A proline in one of the target's loops, nestled against a cluster of aromatic side chains from the binder, was the landmark of this site. Beside it lay a small nonpolar patch, and beyond that, stretches rich in aspartate and glutamate. The target was a bacterial protein containing a HicB-like antitoxin domain, and the binder was a 91-residue minibinder. All structures and outcomes here were computed, so each verdict describes a predicted interface that no experiment has checked.

The target sequence was: MKTFGRIYRAIVEPDDPKGFVAILPAIPGLVAHGDSEETAVGLLRELLRNRLVQLEGAGQSLPEDNIQIVWDEEDEEAGAKLITVEV

The starting binder was: MYYILIRRLRNGSYRVIVWIPDRDNPYNYNYIGILIDKDGELRQYSEYIVDVEEVDDGYWVTLDLDGDDVYDRIFIRVDDGDVTVEVRLNR

Predicted starting complex, target first:
Amino acid sequence: MKTFGRIYRAIVEPDDPKGFVAILPAIPGLVAHGDSEETAVGLLRELLRNRLVQLEGAGQSLPEDNIQIVWDEEDEEAGAKLITVEV
Amino acid sequence: MYYILIRRLRNGSYRVIVWIPDRDNPYNYNYIGILIDKDGELRQYSEYIVDVEEVDDGYWVTLDLDGDDVYDRIFIRVDDGDVTVEVRLNR
Repeated sequence: MKTFGRIYRAIVEPDDPKGFVAILPAIPGLVAHGDSEETAVGLLRELLRNRLVQLEGAGQSLPEDNIQIVWDEEDEEAGAKLITVEV
Repeated sequence: MYYILIRRLRNGSYRVIVWIPDRDNPYNYNYIGILIDKDGELRQYSEYIVDVEEVDDGYWVTLDLDGDDVYDRIFIRVDDGDVTVEVRLNR
């Protein structure tokens, strides 16, 4: 399994009406769904790995996670978590 | 090309994310994250946002993505538990 040695932040939050979604703010459109937080995060990690492989194969630089993410009590009240994903 | 993600959360709030490509490098994106609470009120603030104007059916959000006084705008429409987004790039 190829590793990149990179860490990205992910938002993990409850989906309506059930399940969970995981979102990677640093990369547009990288979103995964699962029946549990762990499943959604696991799928997101695989999408991330695939995107990085694709970019590297195309000779593109790999995106950094240096974006600003605003986080406050409303996120916490919605059940959202900000976590890290390593690839 | 910009990307938009609108998600309704279990508590009735909405997560609104807009990714707007950097003017100088279109493979880099600016992340604009906004939370609309269950009452329709805009609750989060990104440093890119320099103005928010509430109107009858939503919010005009003015963005300074690169500090050059040329502003981009988004309109977030909030209508009876429905949220949509329109992006107006000044480019």

The binder met the target with its strands and adjoining loops. Binder Y3, W19 and Y29 gathered around the proline, target P28, while binder L5 and I17 covered target I23. Binder arginines faced the target's acidic E13, D15, D16, E74 and D75. Each candidate was made from, and compared with, the best design so far, called the template.

The first candidate carried R7H, and predicted affinity rose. On the binder's first strand, R7 had formed a salt bridge with target D15 and leaned on target V21. Histidine gave up the salt bridge but hydrogen-bonded to target E13 and D15, fitting against both as well as V21. Binder R10 also gained a backbone hydrogen bond with target P14, and binder W19 reached target G29. A compact polar ring may have let the surfaces settle together better than a long arginine did. This candidate became the template.

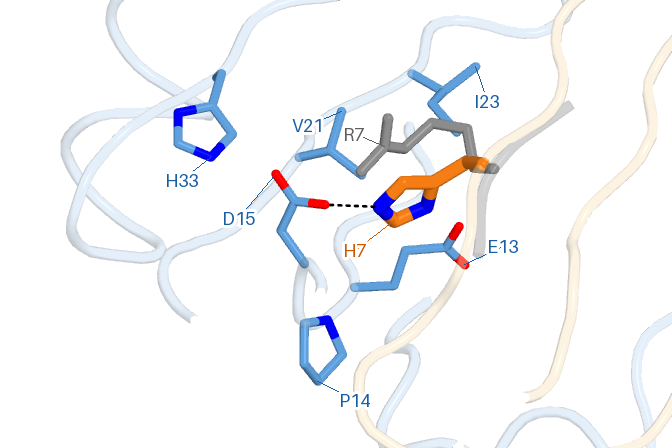
R7H is shown near target E13, D15 and V21, with the old side chain gray, the new one orange and target residues blue. These views use one predicted model apiece and draw its polar contacts as dashes; only those that persist from model to model count as bonds in the text.

E47I was predicted to be neutral. Glutamate and isoleucine both rested against target Q68 from this binder loop, suggesting that the contact did not need a charge. The mutation was not kept.

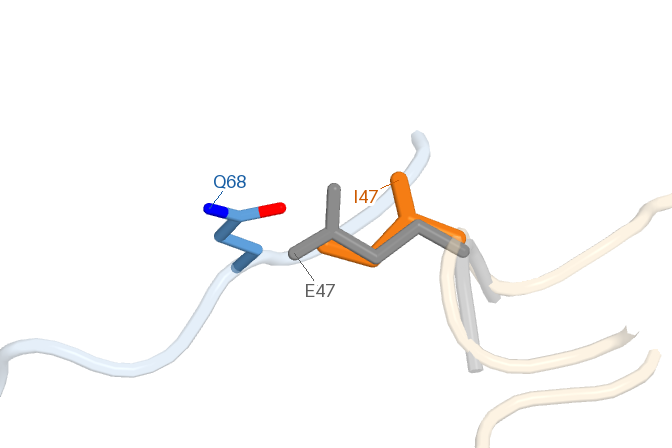
The binder's E47I is shown beside target Q68.

Y27D/Q44P/E47P left computed binding about where it was. Binder position 27, in a loop, lost its contact with target Q60, while P47 still touched target Q68. On the fourth strand, proline removed the contact of binder Q44 with target V70 and its hydrogen bonds to target D72 and D75. Neighboring binder Y45 picked up V70 and D75, which may have compensated. The template stayed the same.

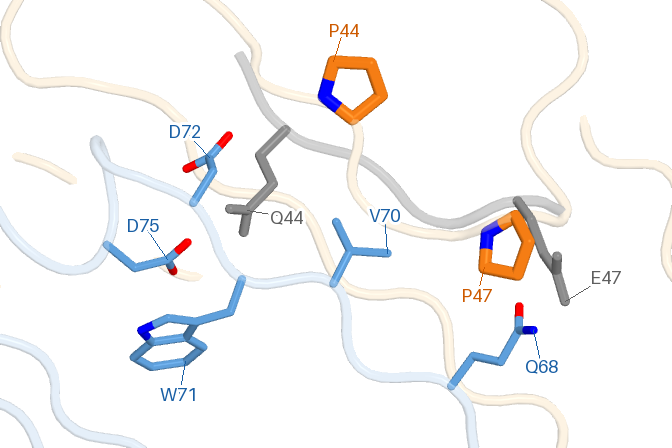
Q44P and E47P are shown with target Q68, V70, D72 and D75.

L9A/Y29F/Q44N ranked level with the template and was set aside. Alanine only grazed target E13 and A78, where binder L9 had packed, and F29 stayed on target P28. The shorter N44 retained just the hydrogen bond to target D75. New hydrogen bonds from binder R10, N11 and E47 may have offset these losses.

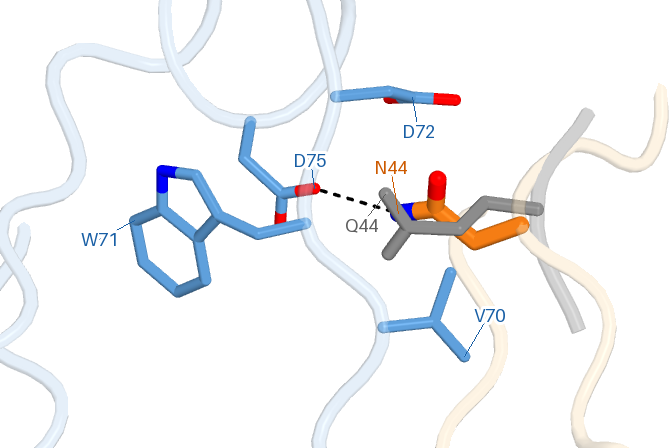
Q44N is shown among target V70, W71, D72 and D75.

With E47D, predicted affinity held steady. Aspartate kept the packing against target Q68 and added a hydrogen bond to it. Such bonds often gain little because they replace bonds to water. The template retained E47.

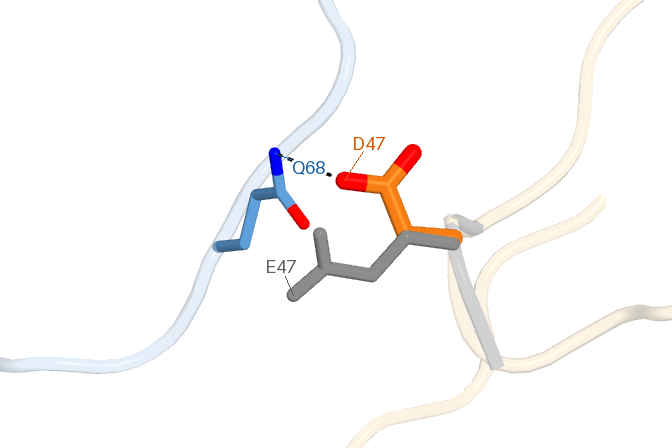
E47D is drawn next to target Q68.

Y27F made no appreciable difference to the ranking. Without its hydroxyl, the binder's ring no longer stayed against target Q60. Elsewhere, binder R10 gained a hydrogen bond to the backbone of target P17, and binder Q44 lost one to target D72. The Q60 contact appeared dispensable.

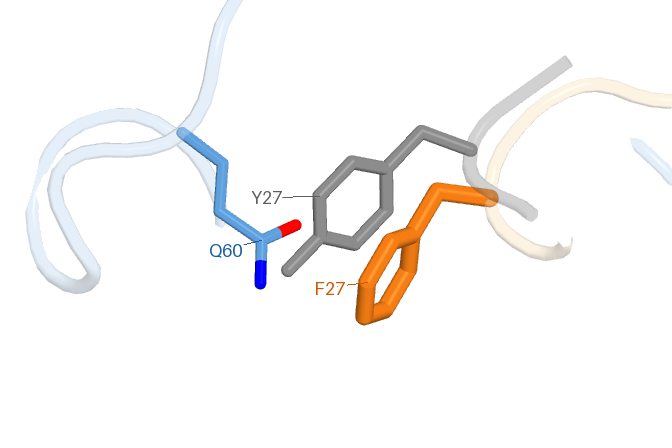
Y27F is shown with target Q60.

R15K/Y31N/R43H was predicted to destabilize the complex severely. On the binder's second strand, lysine preserved the salt bridges of R15 to target E13 and D75 but lost its contact with target I11. On the third, asparagine still touched target I67 but no longer reached target P25 as Y31 had. On the fourth, histidine exchanged the salt bridge and packing of R43 with target E74 for a hydrogen bond to target D72.

The damage spread to binder H7, R8 and R10, which lost hydrogen bonds to target D15, D16 and P14, respectively. Broad, flat arginine and tyrosine groups may have helped seat the whole sheet, but no single mutation could be blamed. All were discarded.

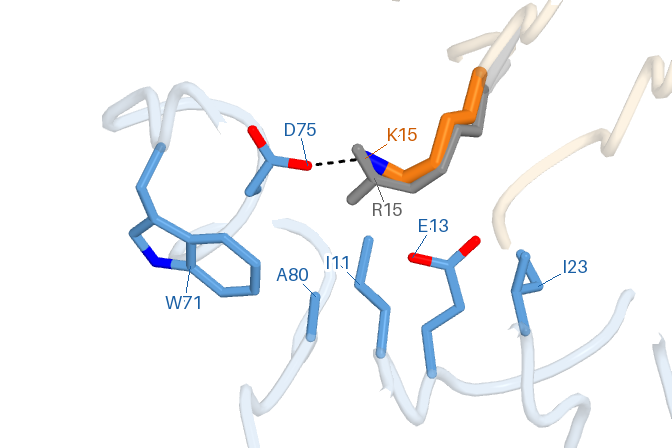
R15K is shown with target I11, E13, I23 and D75.

On its own, Y29F was predicted to be neutral. Either ring on the binder's third strand lay against target P28, so the hydroxyl seemed to add little.

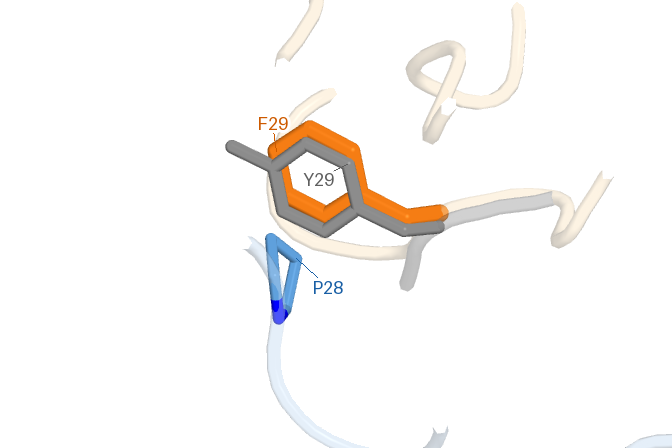
Y29F is drawn beside target P28.

Computed binding hardly moved with L9V. At the end of the binder's first strand, valine maintained leucine's contacts with target E13 and A78 and added target P14. The backbone of binder E47 also gained a hydrogen bond to target Q68, but these additions did not earn a new template.

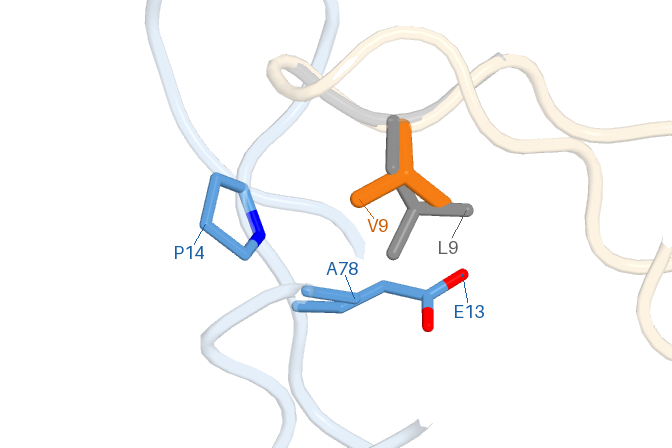
L9V is shown with target E13, P14 and A78.

Q44N alone ranked alongside the template. The shorter amide still touched target V70 and hydrogen-bonded to target D75, but let go of target D72. That bond apparently mattered little, in keeping with the earlier proline replacement.

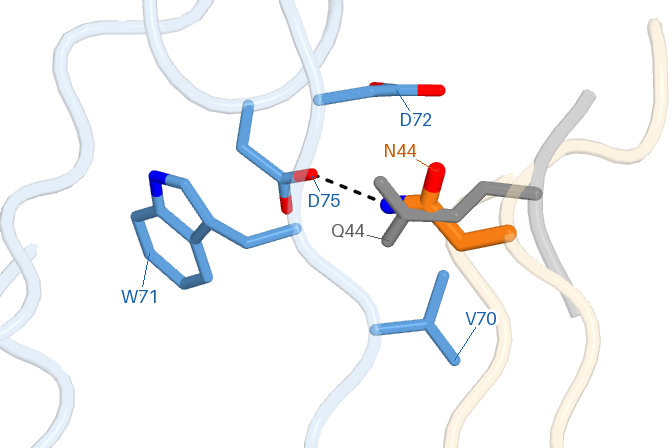
Q44N is drawn near target V70, D72 and D75.

Y3F was predicted neither to stabilize nor to destabilize the complex. The ring on the binder's first strand remained against target P28, although binder Q44 lost its hydrogen bond to target D72. As at binder position 29, covering the proline did not seem to require a hydroxyl.

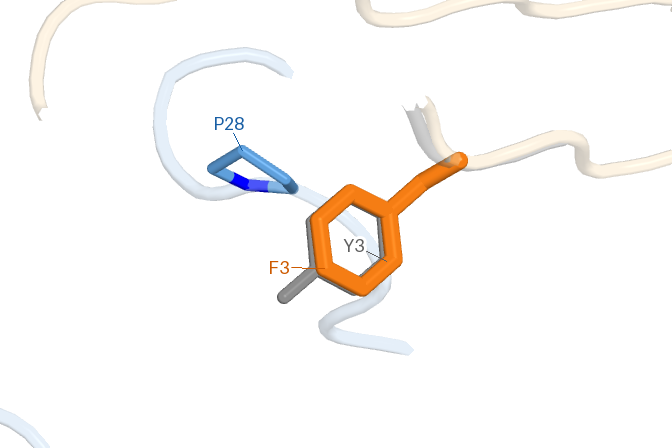
Y3F is shown next to target P28.

R43N left predicted affinity essentially unchanged and was not adopted. Asparagine lost the salt bridge to target E74 and only brushed that residue and target D72. This suggested that the earlier R15K/Y31N/R43H decline involved more than losing this bridge, although histidine itself was never tested alone at that position.

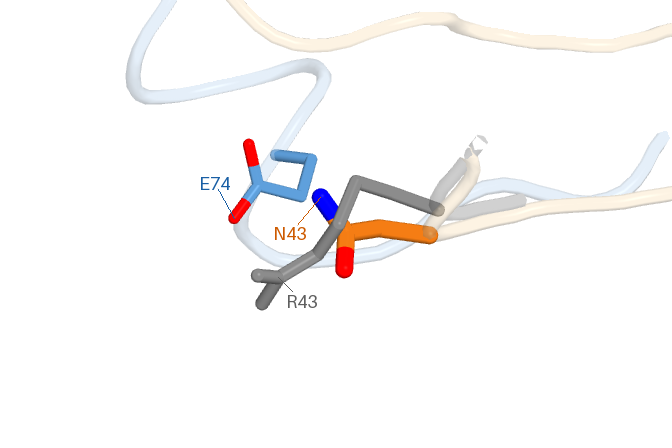
R43N is shown with target E74.

With D37T/Y45K/G81D, computed binding went up. On the binder's third strand, D37 had placed a negative charge close to target E74, whereas neutral threonine packed against it. In a binder loop, Y45 had only skimmed target V70. Lysine there formed a backbone hydrogen bond with V70, made salt bridges to target D72 and D75, and lay along D75. Binder Q44 meanwhile surrendered its hydrogen bonds to those aspartates and its packing against V70.

Binder position 81 had no lasting target contact before or after. Relieving repulsion and adding a positive charge at an acidic patch plausibly explained the gain, but the contributions were not separated. All three mutations joined R7H in the template.

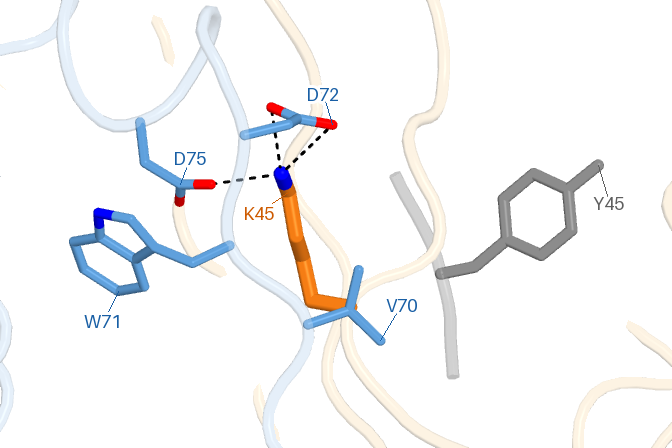
Y45K is shown among target V70, W71, D72 and D75.

For W19V/Q44Y/K45L, predicted affinity fell sharply. This candidate could not be placed reliably on the target, so its new contacts were unknown. In the template, W19 on the second strand had covered target P28 and G29 and hydrogen-bonded to the backbone of target P25. Valine lacked both that reach and the indole's donor. Leucine could not reproduce the salt bridges of binder K45, and tyrosine added bulk where binder Q44 had scarcely met target V70. Any of these could have contributed, and none was carried forward.

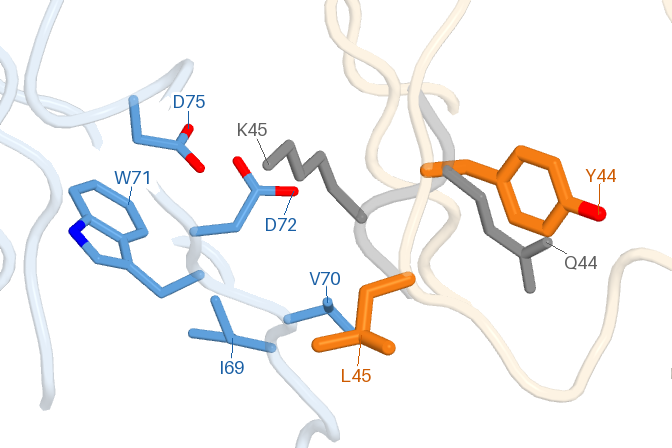
K45L and Q44Y are laid onto the template's pose, with target I69, V70, W71, D72 and D75.

R10K ranked about the same as the template. In this binder loop, lysine kept the packing and backbone hydrogen bond with target P14. It lost arginine's contact with target K18 and hydrogen bonds to the backbone of target D15 and G19, while binder W19 gained contact with target I23. Arginine's extra interactions seemed replaceable.

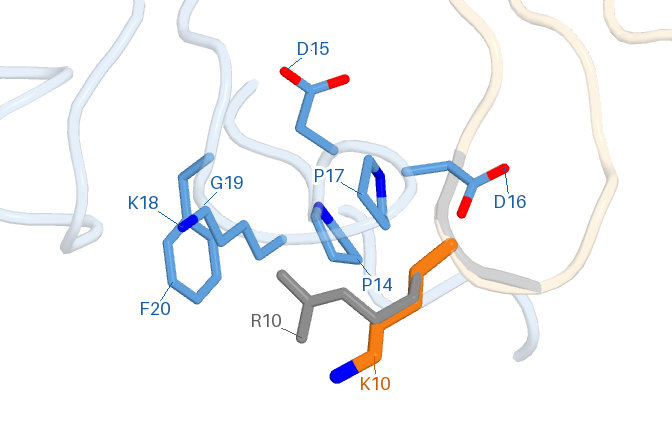
R10K is shown along target residues P14 through F20.

The prediction for Y29M was neutral. Methionine lay against target P28 as tyrosine had, suggesting that a flexible nonpolar chain could stand in for the ring.

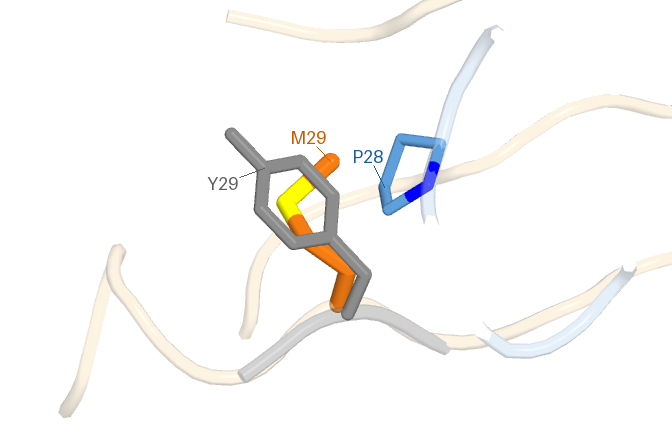
Y29M is drawn with target P28.

Y27F, now made in the updated template, did not shift computed binding noticeably. Tyrosine had only a glancing contact with target Q60 and phenylalanine had no persistent one, so there was probably little to lose.

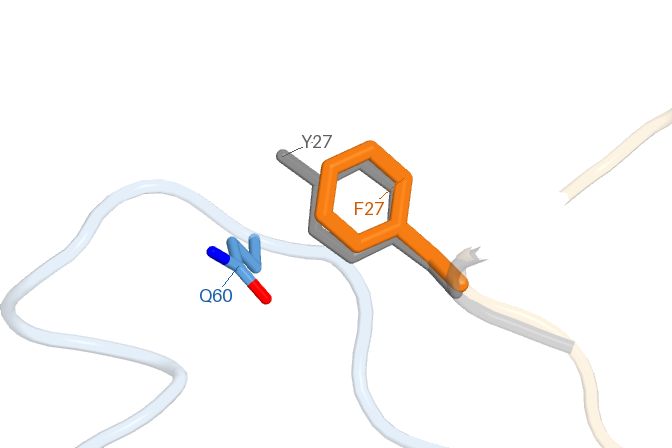
Y27F is drawn near target Q60.

Predicted affinity stayed level with R10Q. Glutamine retained the packing and backbone bond with target P14 and traded arginine's other contacts for a hydrogen bond to the backbone of target P17. Even the positive charge appeared optional here, and the template kept R10.

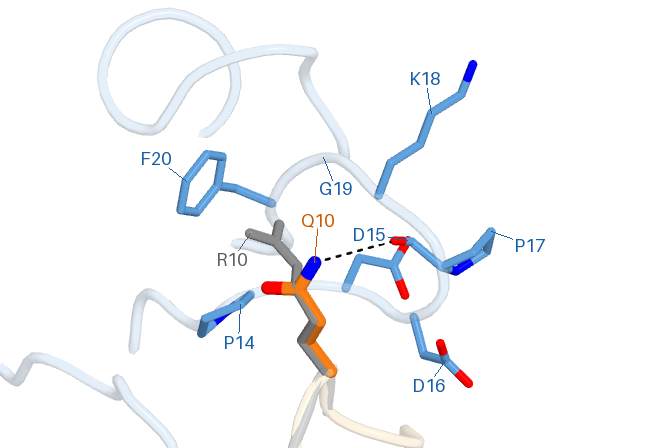
R10Q is shown with target P14, D15, P17, K18 and G19.

L9M ranked neither better nor worse. Methionine touched target E13 and A78 just as leucine had, consistent with the tolerance already seen for valine.

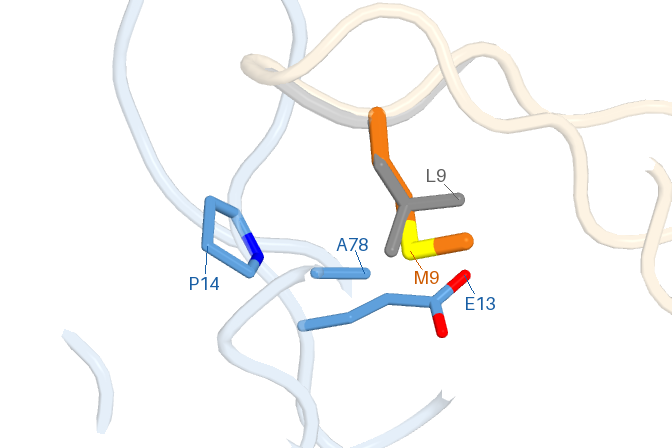
L9M is shown beside target E13, P14 and A78.

The best design overall was R7H/D37T/Y45K/G81D, which ranked far better than the starting binder and had a confidently predicted interface.

Its sequence was: MYYILIHRLRNGSYRVIVWIPDRDNPYNYNYIGILITKDGELRQKSEYIVDVEEVDDGYWVTLDLDGDDVYDRIFIRVDDDDVTVEVRLNR

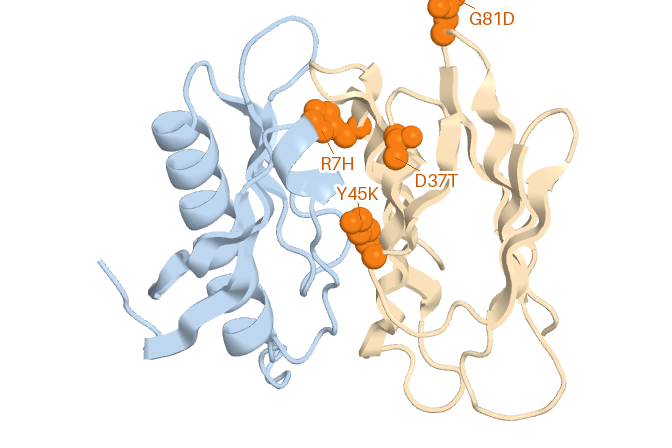
The whole final complex is shown with the target pale blue, the binder pale orange and the side chains that differ from the start as orange spheres.

Taken together, the predictions favored a binder that complemented the target's acidic patches while covering its nonpolar surface. Near target E13, D15 and V21, they preferred histidine to arginine at binder position 7. Near target D72, E74 and D75, they favored a design combining a neutral side chain at binder position 37 with lysine at 45. The best design also retained binder R15 across target I11, E13 and D75, the large rings of binder W19 and Y31 along the target's proline-bearing loop, and nonpolar binder L5 and I17 over target I23. Support for R15, W19 and Y31 came only from combined mutations, and L5 and I17 were never varied.

Binder positions 3, 9 and 29 accepted other nonpolar side chains, and positions 10, 27, 43, 44 and 47 each tolerated some substitution without predicted gain. The predictions argued against placing an acid beside target E74, and most strongly against combinations that shrank binder R15 and Y31, or removed the ring of binder W19 along with the charge of K45.